Mutating a nanobody against an E2 ubiquitin-conjugating enzyme

The target was an E2 ubiquitin-conjugating enzyme with this sequence: LQSPARFHSWLQEDPPAGVSGAPSENNIMVWNAVIFGPEGTPFEDGTFKLIVEFTEEYPNKPPTVRFVSKMFHPNVYADGSICLDILQNRWSPTYDVSSILTSIQSLLDEPNPNSPANSQAAQLYQENKREYEKRVSAIVEQSWRDS

The binder was a nanobody that started as: QVQLVESGGGLVQAGGSLRLSCAASGRGADIRRMGWYRQAPGKQRELVAAINHRGKAVYGDFVKGRFTISRGNAKNTVYLQMNSLSVEDTAVYYCAARFRSGGGYVIFVESLGFYWGQGTQVTVSS

The predicted pose of the binder on its target:
Amino acid sequence: LQSPARFHSWLQEDPPAGVSGAPSENNIMVWNAVIFGPEGTPFEDGTFKLIVEFTEEYPNKPPTVRFVSKMFHPNVYADGSICLDILQNRWSPTYDVSSILTSIQSLLDEPNPNSPANSQAAQLYQENKREYEKRVSAIVEQSWRDS
Amino acid sequence: QVQLVESGGGLVQAGGSLRLSCAASGRGADIRRMGWYRQAPGKQRELVAAINHRGKAVYGDFVKGRFTISRGNAKNTVYLQMNSLSVEDTAVYYCAARFRSGGGYVIFVESLGFYWGQGTQVTVSS
């Protein structure tokens, strides 16, 4: 069993910009994580909390990852779960928590139109970018309240 | 290491004004957001105001236009102008800052993206 401790060591030496995570105090298999909205995007300065839950089958199977922060994004379901292929049928045991969080951060600015998890967000993203960005700005501001 | 130093708290009569200041040291050039939270006895900590590096500000609903947050020219200082204060504004006011990189060791509460000052007491008398 390759433990999440690998992510902890990576954070010590070469942390990626804009993501952070650590095991919960009472369960090393459950991590609290934060993704900051990418600079120059509608999500900029958003502070979005996530939970990453590992099982004994990690790294052979992906952890479950969901947003705890309120989110408005084409590929994020209302319950915070994420429609992202590397967390599902495109998982690889070589992916670690760092690569997972950075992939989700990238998804914020590069929605996948073929995997709509939030139809309203997907429609606005394609047909009314101004209203989409207003809705995204609101959840960015909400993320500051949840901090 | 980052230090946040608050100033400007104190005792003021209802209807009066106070101006809070907070200066960050250490990694000041990478600050992406600064703000103020407050906590009264027996209540949860709540957002008062926050401002990002581009000058966008967000306020708590209870502020109702009475407070204004601003950043200094050096971008490592934030001010909170508080007008029309009432007894309900009595609390400890905490400066908080979010830096561009959260990297390094994550300590459960403090290292998930925020640094906090020690707080400054604001007391509004009737």

The site combined a target helix carrying S137, E141, W144 and R145, strands carrying S20, V34, F36 and T47, and nearby loops, including the acidic E39, E44 and D45 and the stretch from D14 to G18. At the start, the nanobody's CDR1 and CDR2 loops faced the acidic patch and the helix, while CDR3 lay across the strands. Residues are numbered sequentially along each chain, not by an antibody scheme.

All structures and effects described here were computed, and none was measured in an experiment. Each trial mutated the parent, meaning the best nanobody so far. Residues belong to the nanobody unless marked as the target's.

1. G102→N, Y105→Q and S111→Y, all in CDR3, were together predicted to be harmful. In the parent, Y105 rested against target Q12, while G102 and S111 had no lasting contact. The variant could not be placed reliably on the target, so its contacts were unknown, and the loss could not be pinned on any one mutation.

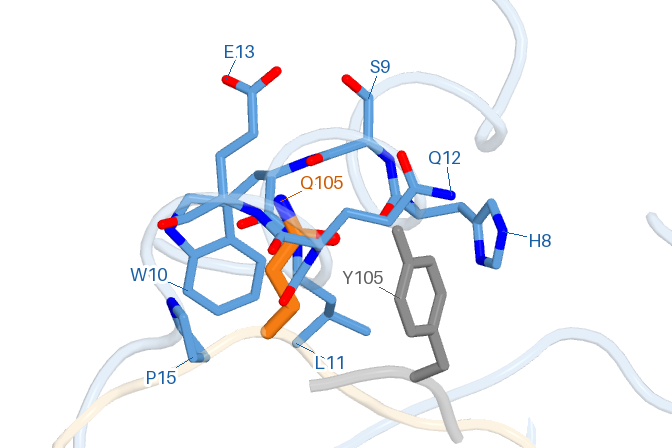
Y105→Q near target L11, Q12 and E13, with the variant laid onto the parent's pose, the old side chain gray, the new one orange and target residues blue. Throughout, dashed lines are the polar contacts of just the one model drawn; the description keeps to bonds found in a majority of the models.

2. N52→E in CDR2 was predicted to be harmful. The asparagine had hydrogen-bonded to target D45 and packed against target W144, and the mutant had no dependable binding pose. Glutamate is longer and negatively charged, so it probably fitted poorly between an aspartate and a large aromatic ring.

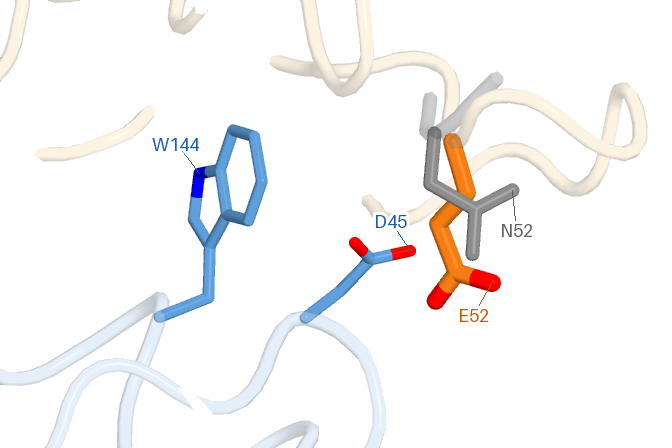
N52→E beside target D45 and W144.

3. The combination of R54→D, R100→Y and V106→L was harmful in the prediction. R54 had formed a salt bridge with target E44, and R100 with target E39, while V106 only grazed target L11, S20 and G21. No convincing complex emerged. Removing positive charges and adding a negative one beside an acidic patch was a plausible cause, though the mutations were not tested separately.

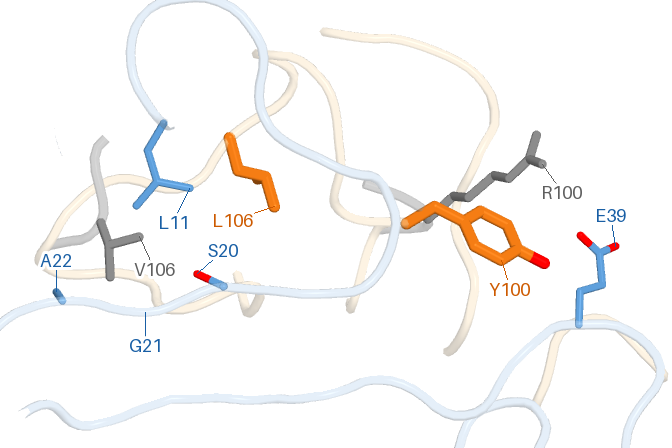
V106→L and R100→Y laid onto the parent's pose, with target L11, S20, G21, A22 and E39.

4. K56→R, S101→V and Y105→S were predicted to be helpful as a set, and all three passed into the new parent. R56 kept the lysine's hydrogen bond to target S137 and salt bridge with target E141. Where S101 had made no steady contact, V101 packed against target G18 and F36 and formed a backbone hydrogen bond with that glycine. The backbone of G103 also bonded to that of target P15. S105 gave up the tyrosine's contact with target Q12 and only brushed target D14. Closer seating of CDR3 may have explained the gain, but no single mutation could be credited.

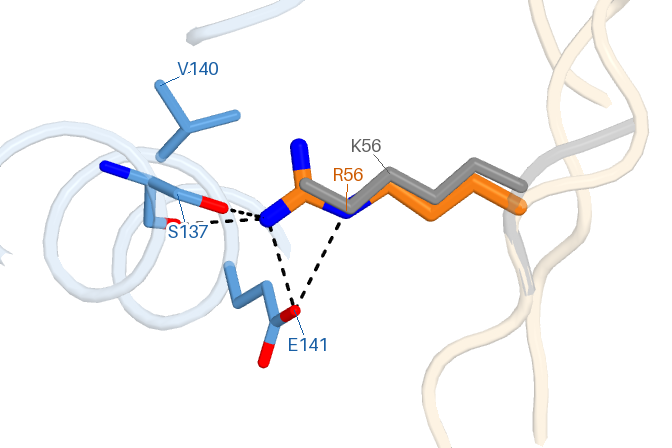
K56→R with target S137, V140 and E141.

5. For G102→Y, the predicted effect was harmful. The glycine had lightly touched the target loop from D14 to G18, and with tyrosine the nanobody's placement became uncertain. Lying between the backbone bonds of V101 and G103, this position may have needed glycine's small size or flexibility.

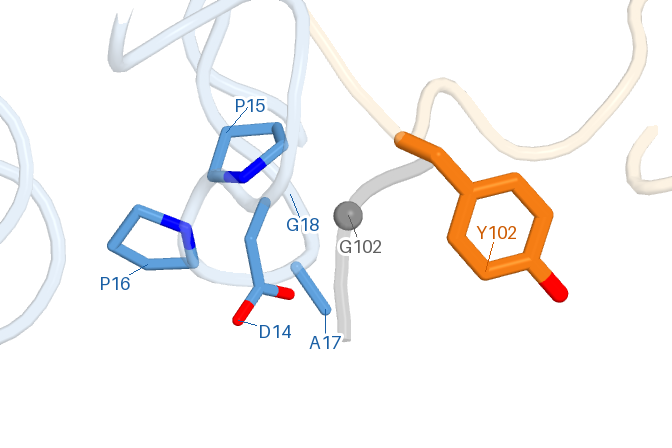
G102→Y beside the target loop from D14 to G18.

6. Y59→W was predicted to be harmless but brought no gain, so the parent kept tyrosine. Both residues hydrogen-bonded to target R145 through their backbone, which probably explained why exchanging one aromatic side chain for another mattered little.

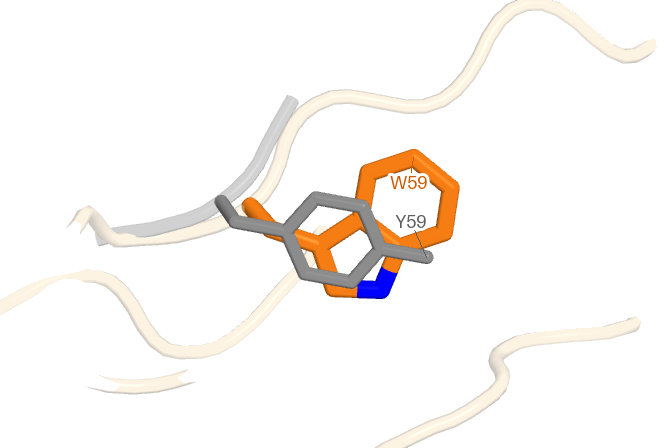
Y59→W, with no target residue near enough to be drawn.

7. N52→L was predicted to be very harmful, and it left no reliable pose. Leucine is close to asparagine in size and could in principle pack against target W144, but it cannot hydrogen-bond to target D45. Together with the glutamate result, this suggested that the position needed a compact side chain able to donate a hydrogen bond.

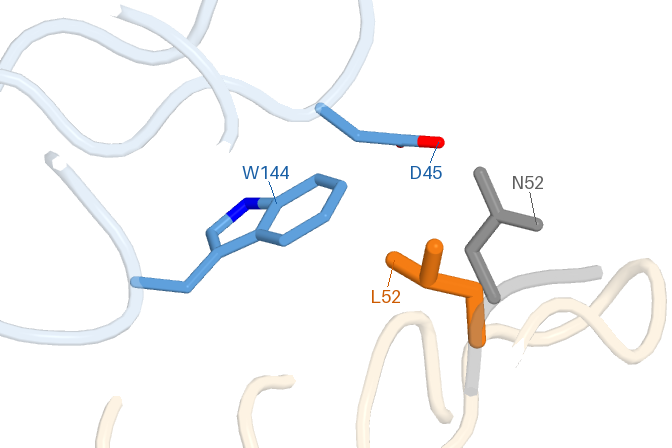
N52→L next to target D45 and W144.

8. Made together, R56→I, V106→N and L112→T came out as strongly harmful in the prediction. In the parent, R56 bonded to target S137 and E141, V106 lay against target D14, and L112 covered target S20 and V34. The variant's binding geometry was unresolved. It had lost a charge facing the helix and hydrophobic surface in CDR3, and either or both could have mattered.

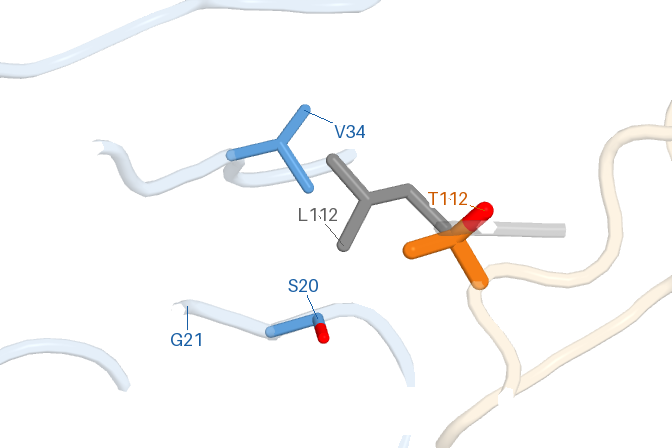
L112→T laid onto the parent's pose, near target S20, G21 and V34.

9. V58→Y was predicted to be harmful. Valine had packed against target E141 and W144. Tyrosine kept the tryptophan contact and added a hydrogen bond to target R145, but no longer packed against the glutamate. Y59 also lost its backbone bond to target R145, and V101 its packing with target G18. The larger ring seemed to disturb more than its new bond repaid.

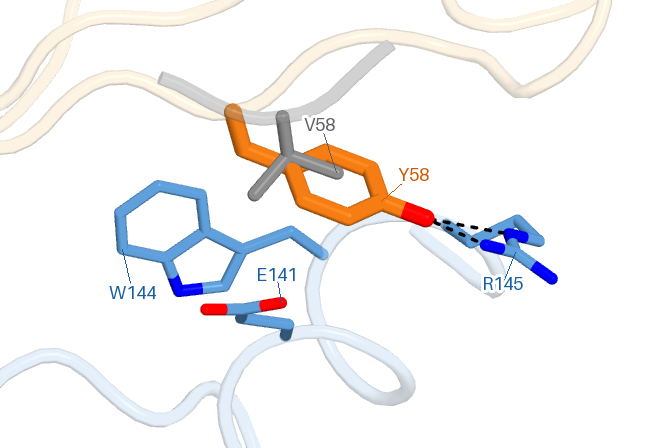
V58→Y with target E141, W144 and R145.

10. The prediction for R33→K in CDR1 was that it would be very harmful. Arginine had hydrogen-bonded to target T47 and lain against target W144, whereas lysine gave no trustworthy complex. Positive charge alone was apparently not enough. Arginine's flat guanidinium group can rest on an aromatic ring while donating hydrogen bonds in several directions, which lysine does less well.

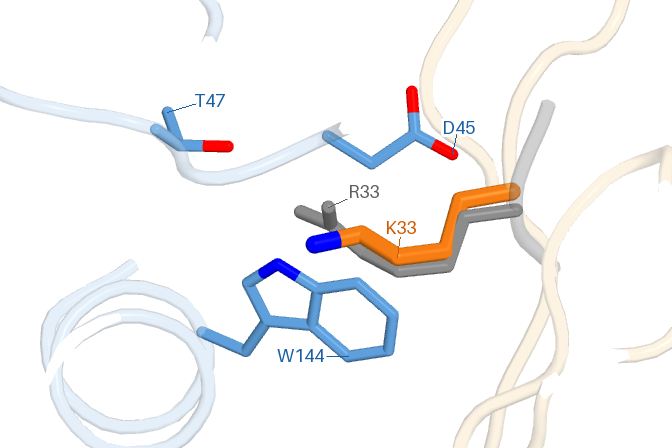
R33→K among target D45, T47 and W144.

11. I107→V was predicted to be neutral and was not carried forward. Neither side chain held a steady contact with the target, so trimming a methyl group from this part of CDR3 presumably left little to gain or lose.

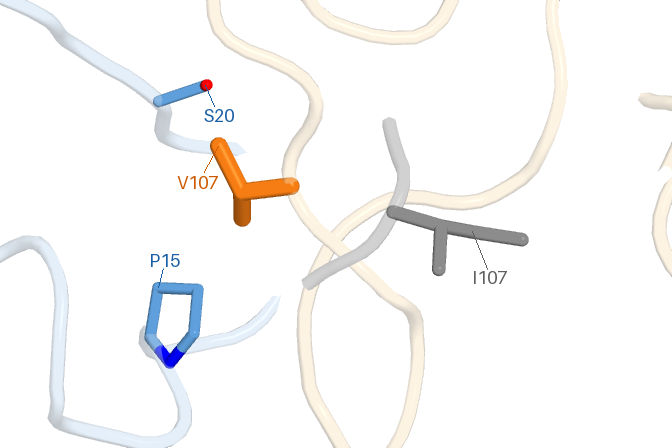
I107→V near target P15 and S20, with the parent laid onto the variant's pose.

12. With L112→K, the computed effect was harmful. Leucine had packed against target S20 and V34, but lysine found no stable partner and the nanobody shifted. R32 lost a salt bridge with target D45, and V101 lost both its backbone bond and its packing with target G18. A charged group was probably a poor match for the nonpolar surface around target V34.

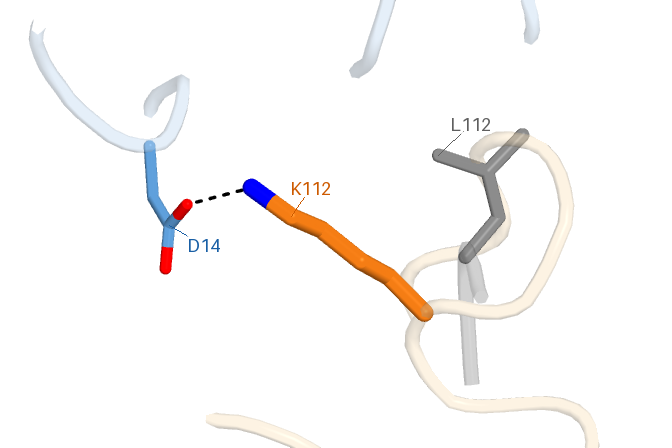
L112→K and target D14, with the parent laid onto the variant's pose.

13. V101→T was predicted to be harmless, and with no improvement the parent kept valine. Valine's packing against target G18 and F36, and its backbone bond to the glycine, gave way to glancing contact with target A17, G18 and F36. Threonine has a similar branched shape, but the thinner contacts did not explain the unchanged result.

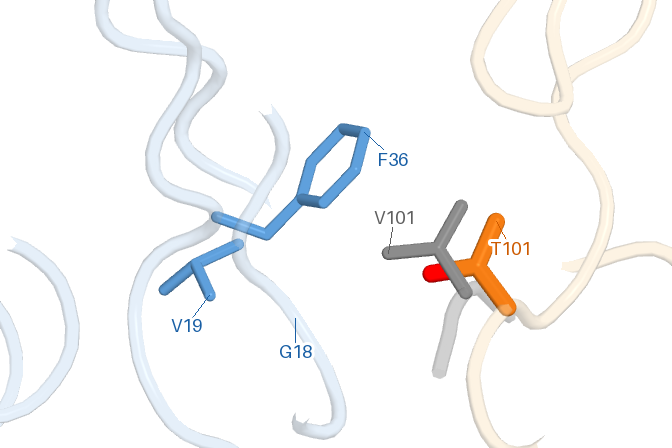
V101→T beside target G18, V19 and F36.

14. R98→L was predicted to be very helpful, and the mutant became the parent. Both side chains packed against target F36, but leucine offered that ring a nonpolar partner with no charge to bury, a likely advantage. The surrounding contacts also rearranged. R32 lost its salt bridges with target E39 and D45, R54 and R56 each gained one with target D45, and V58 came to rest against target R145. Some of the benefit may therefore have come from a better seated CDR2.

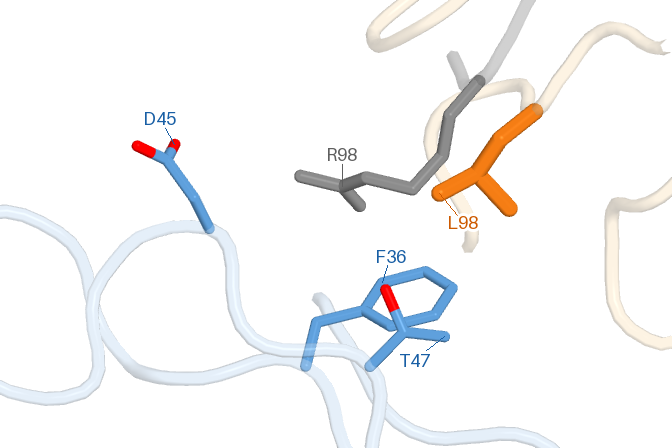
R98→L with target F36, D45 and T47.

15. V101→T, tried again in the parent carrying L98, was once more predicted to be harmless and was not kept. Valine now packed against target G18, V19, S20 and F36, while threonine only skimmed them and target A17, and lacked the backbone bond. The repeat suggested that valine's closer contacts were not essential.

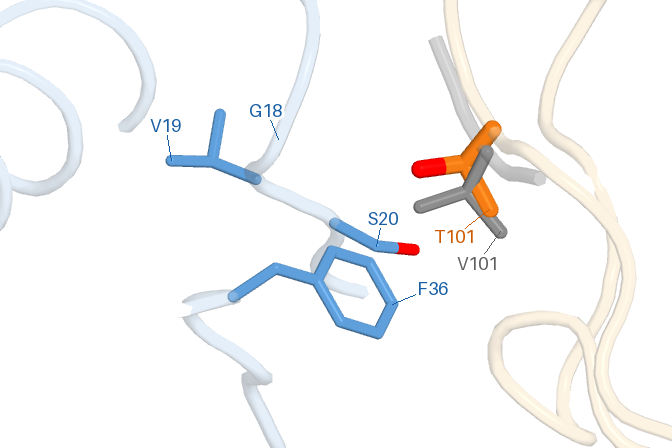
V101→T beside target G18, V19, S20 and F36.

16. F99→S was harmful according to the prediction. Both residues made only marginal contact with target F36, so direct contacts did not explain the loss. Nearby, R100 gained packing against target F36 as V101 lost it, and R54 stopped packing against target E44. The phenylalanine may have helped hold CDR3 in shape.

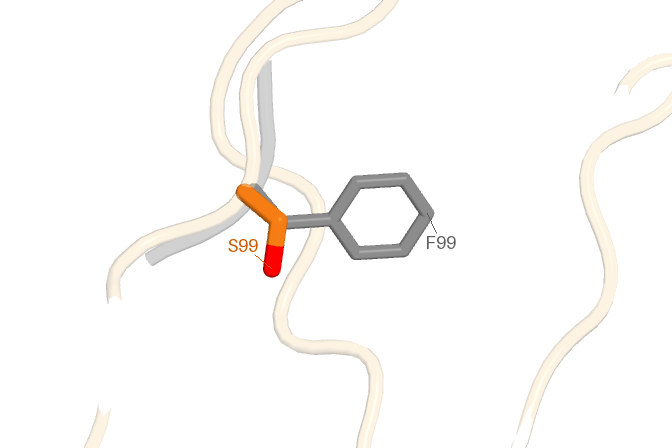
F99→S, with no target residue close enough to appear.

17. A57→I in CDR2 was predicted to be helpful and joined the parent. Neither alanine nor isoleucine touched the target steadily, but the neighbours changed: R56 gained packing against target W144, and V58 lost its contact with target R145. The effect was probably indirect, perhaps because the branched side chain steadied the local backbone.

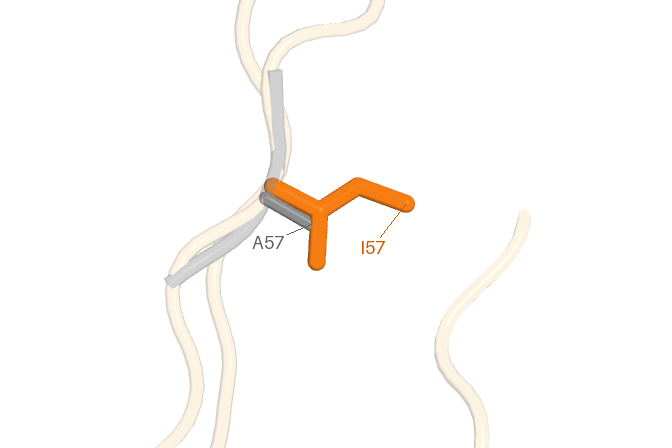
A57→I, with no target residue within drawing range.

18. R56→I on its own was predicted to be harmful. Arginine had formed salt bridges with target D45 and E141, hydrogen-bonded to target S137 and packed against target D45 and W144. Isoleucine scarcely reached those last two. R54 also lost its salt bridge with target E39 and packing with target E44, and I107 lost its packing with target P15. The position seemed to need reach and positive charge, which both lysine and arginine had supplied.

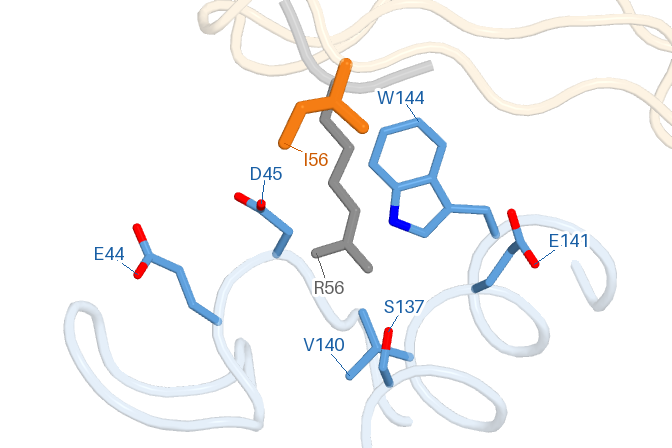
R56→I with target E44, D45, S137, E141 and W144.

The best design was the one from trial 17, carrying K56→R, A57→I, R98→L, S101→V and Y105→S. Its interface was modelled with confidence, and it was predicted to be far better than the start.

Its sequence was: QVQLVESGGGLVQAGGSLRLSCAASGRGADIRRMGWYRQAPGKQRELVAAINHRGRIVYGDFVKGRFTISRGNAKNTVYLQMNSLSVEDTAVYYCAALFRVGGGSVIFVESLGFYWGQGTQVTVSS

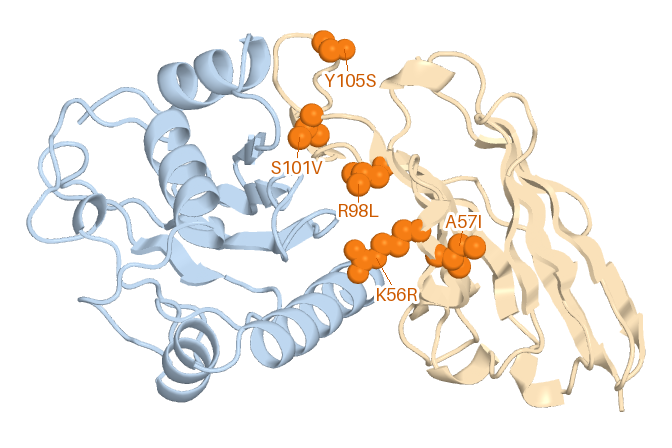
The final complex, with the target pale blue, the nanobody pale orange and the side chains that differ from the start as orange spheres.

The predictions favored a binder that surrounded target W144 while pairing with the polar residues around it. In the final model, R33, L47, A50, N52, R56 and V58 all packed against that tryptophan, and Y37 bonded to its backbone. The preferred side chains were arginine at 33 for target T47, asparagine at 52 for target D45, and compact valine at 58. Long, positive side chains suited the acidic rim, with R54 bridging to target E39, E44 and D45, and R56 to target D45 and E141, although R54 was never mutated alone.

Over the target's strands, the predictions favored nonpolar side chains: leucine at 98 against target F36, and leucine at 112 around target V34. Position 101 accepted valine or threonine. Isoleucine at 57, phenylalanine at 99 and glycine at 102 were preferred despite little direct contact, possibly for their effect on loop shape. The predictions argued against charge at 98 or 112, bulky rings at 58 or 102, serine at 99 and isoleucine at 56. They also warned against glutamate or leucine at 52, and against even so similar a residue as lysine at 33.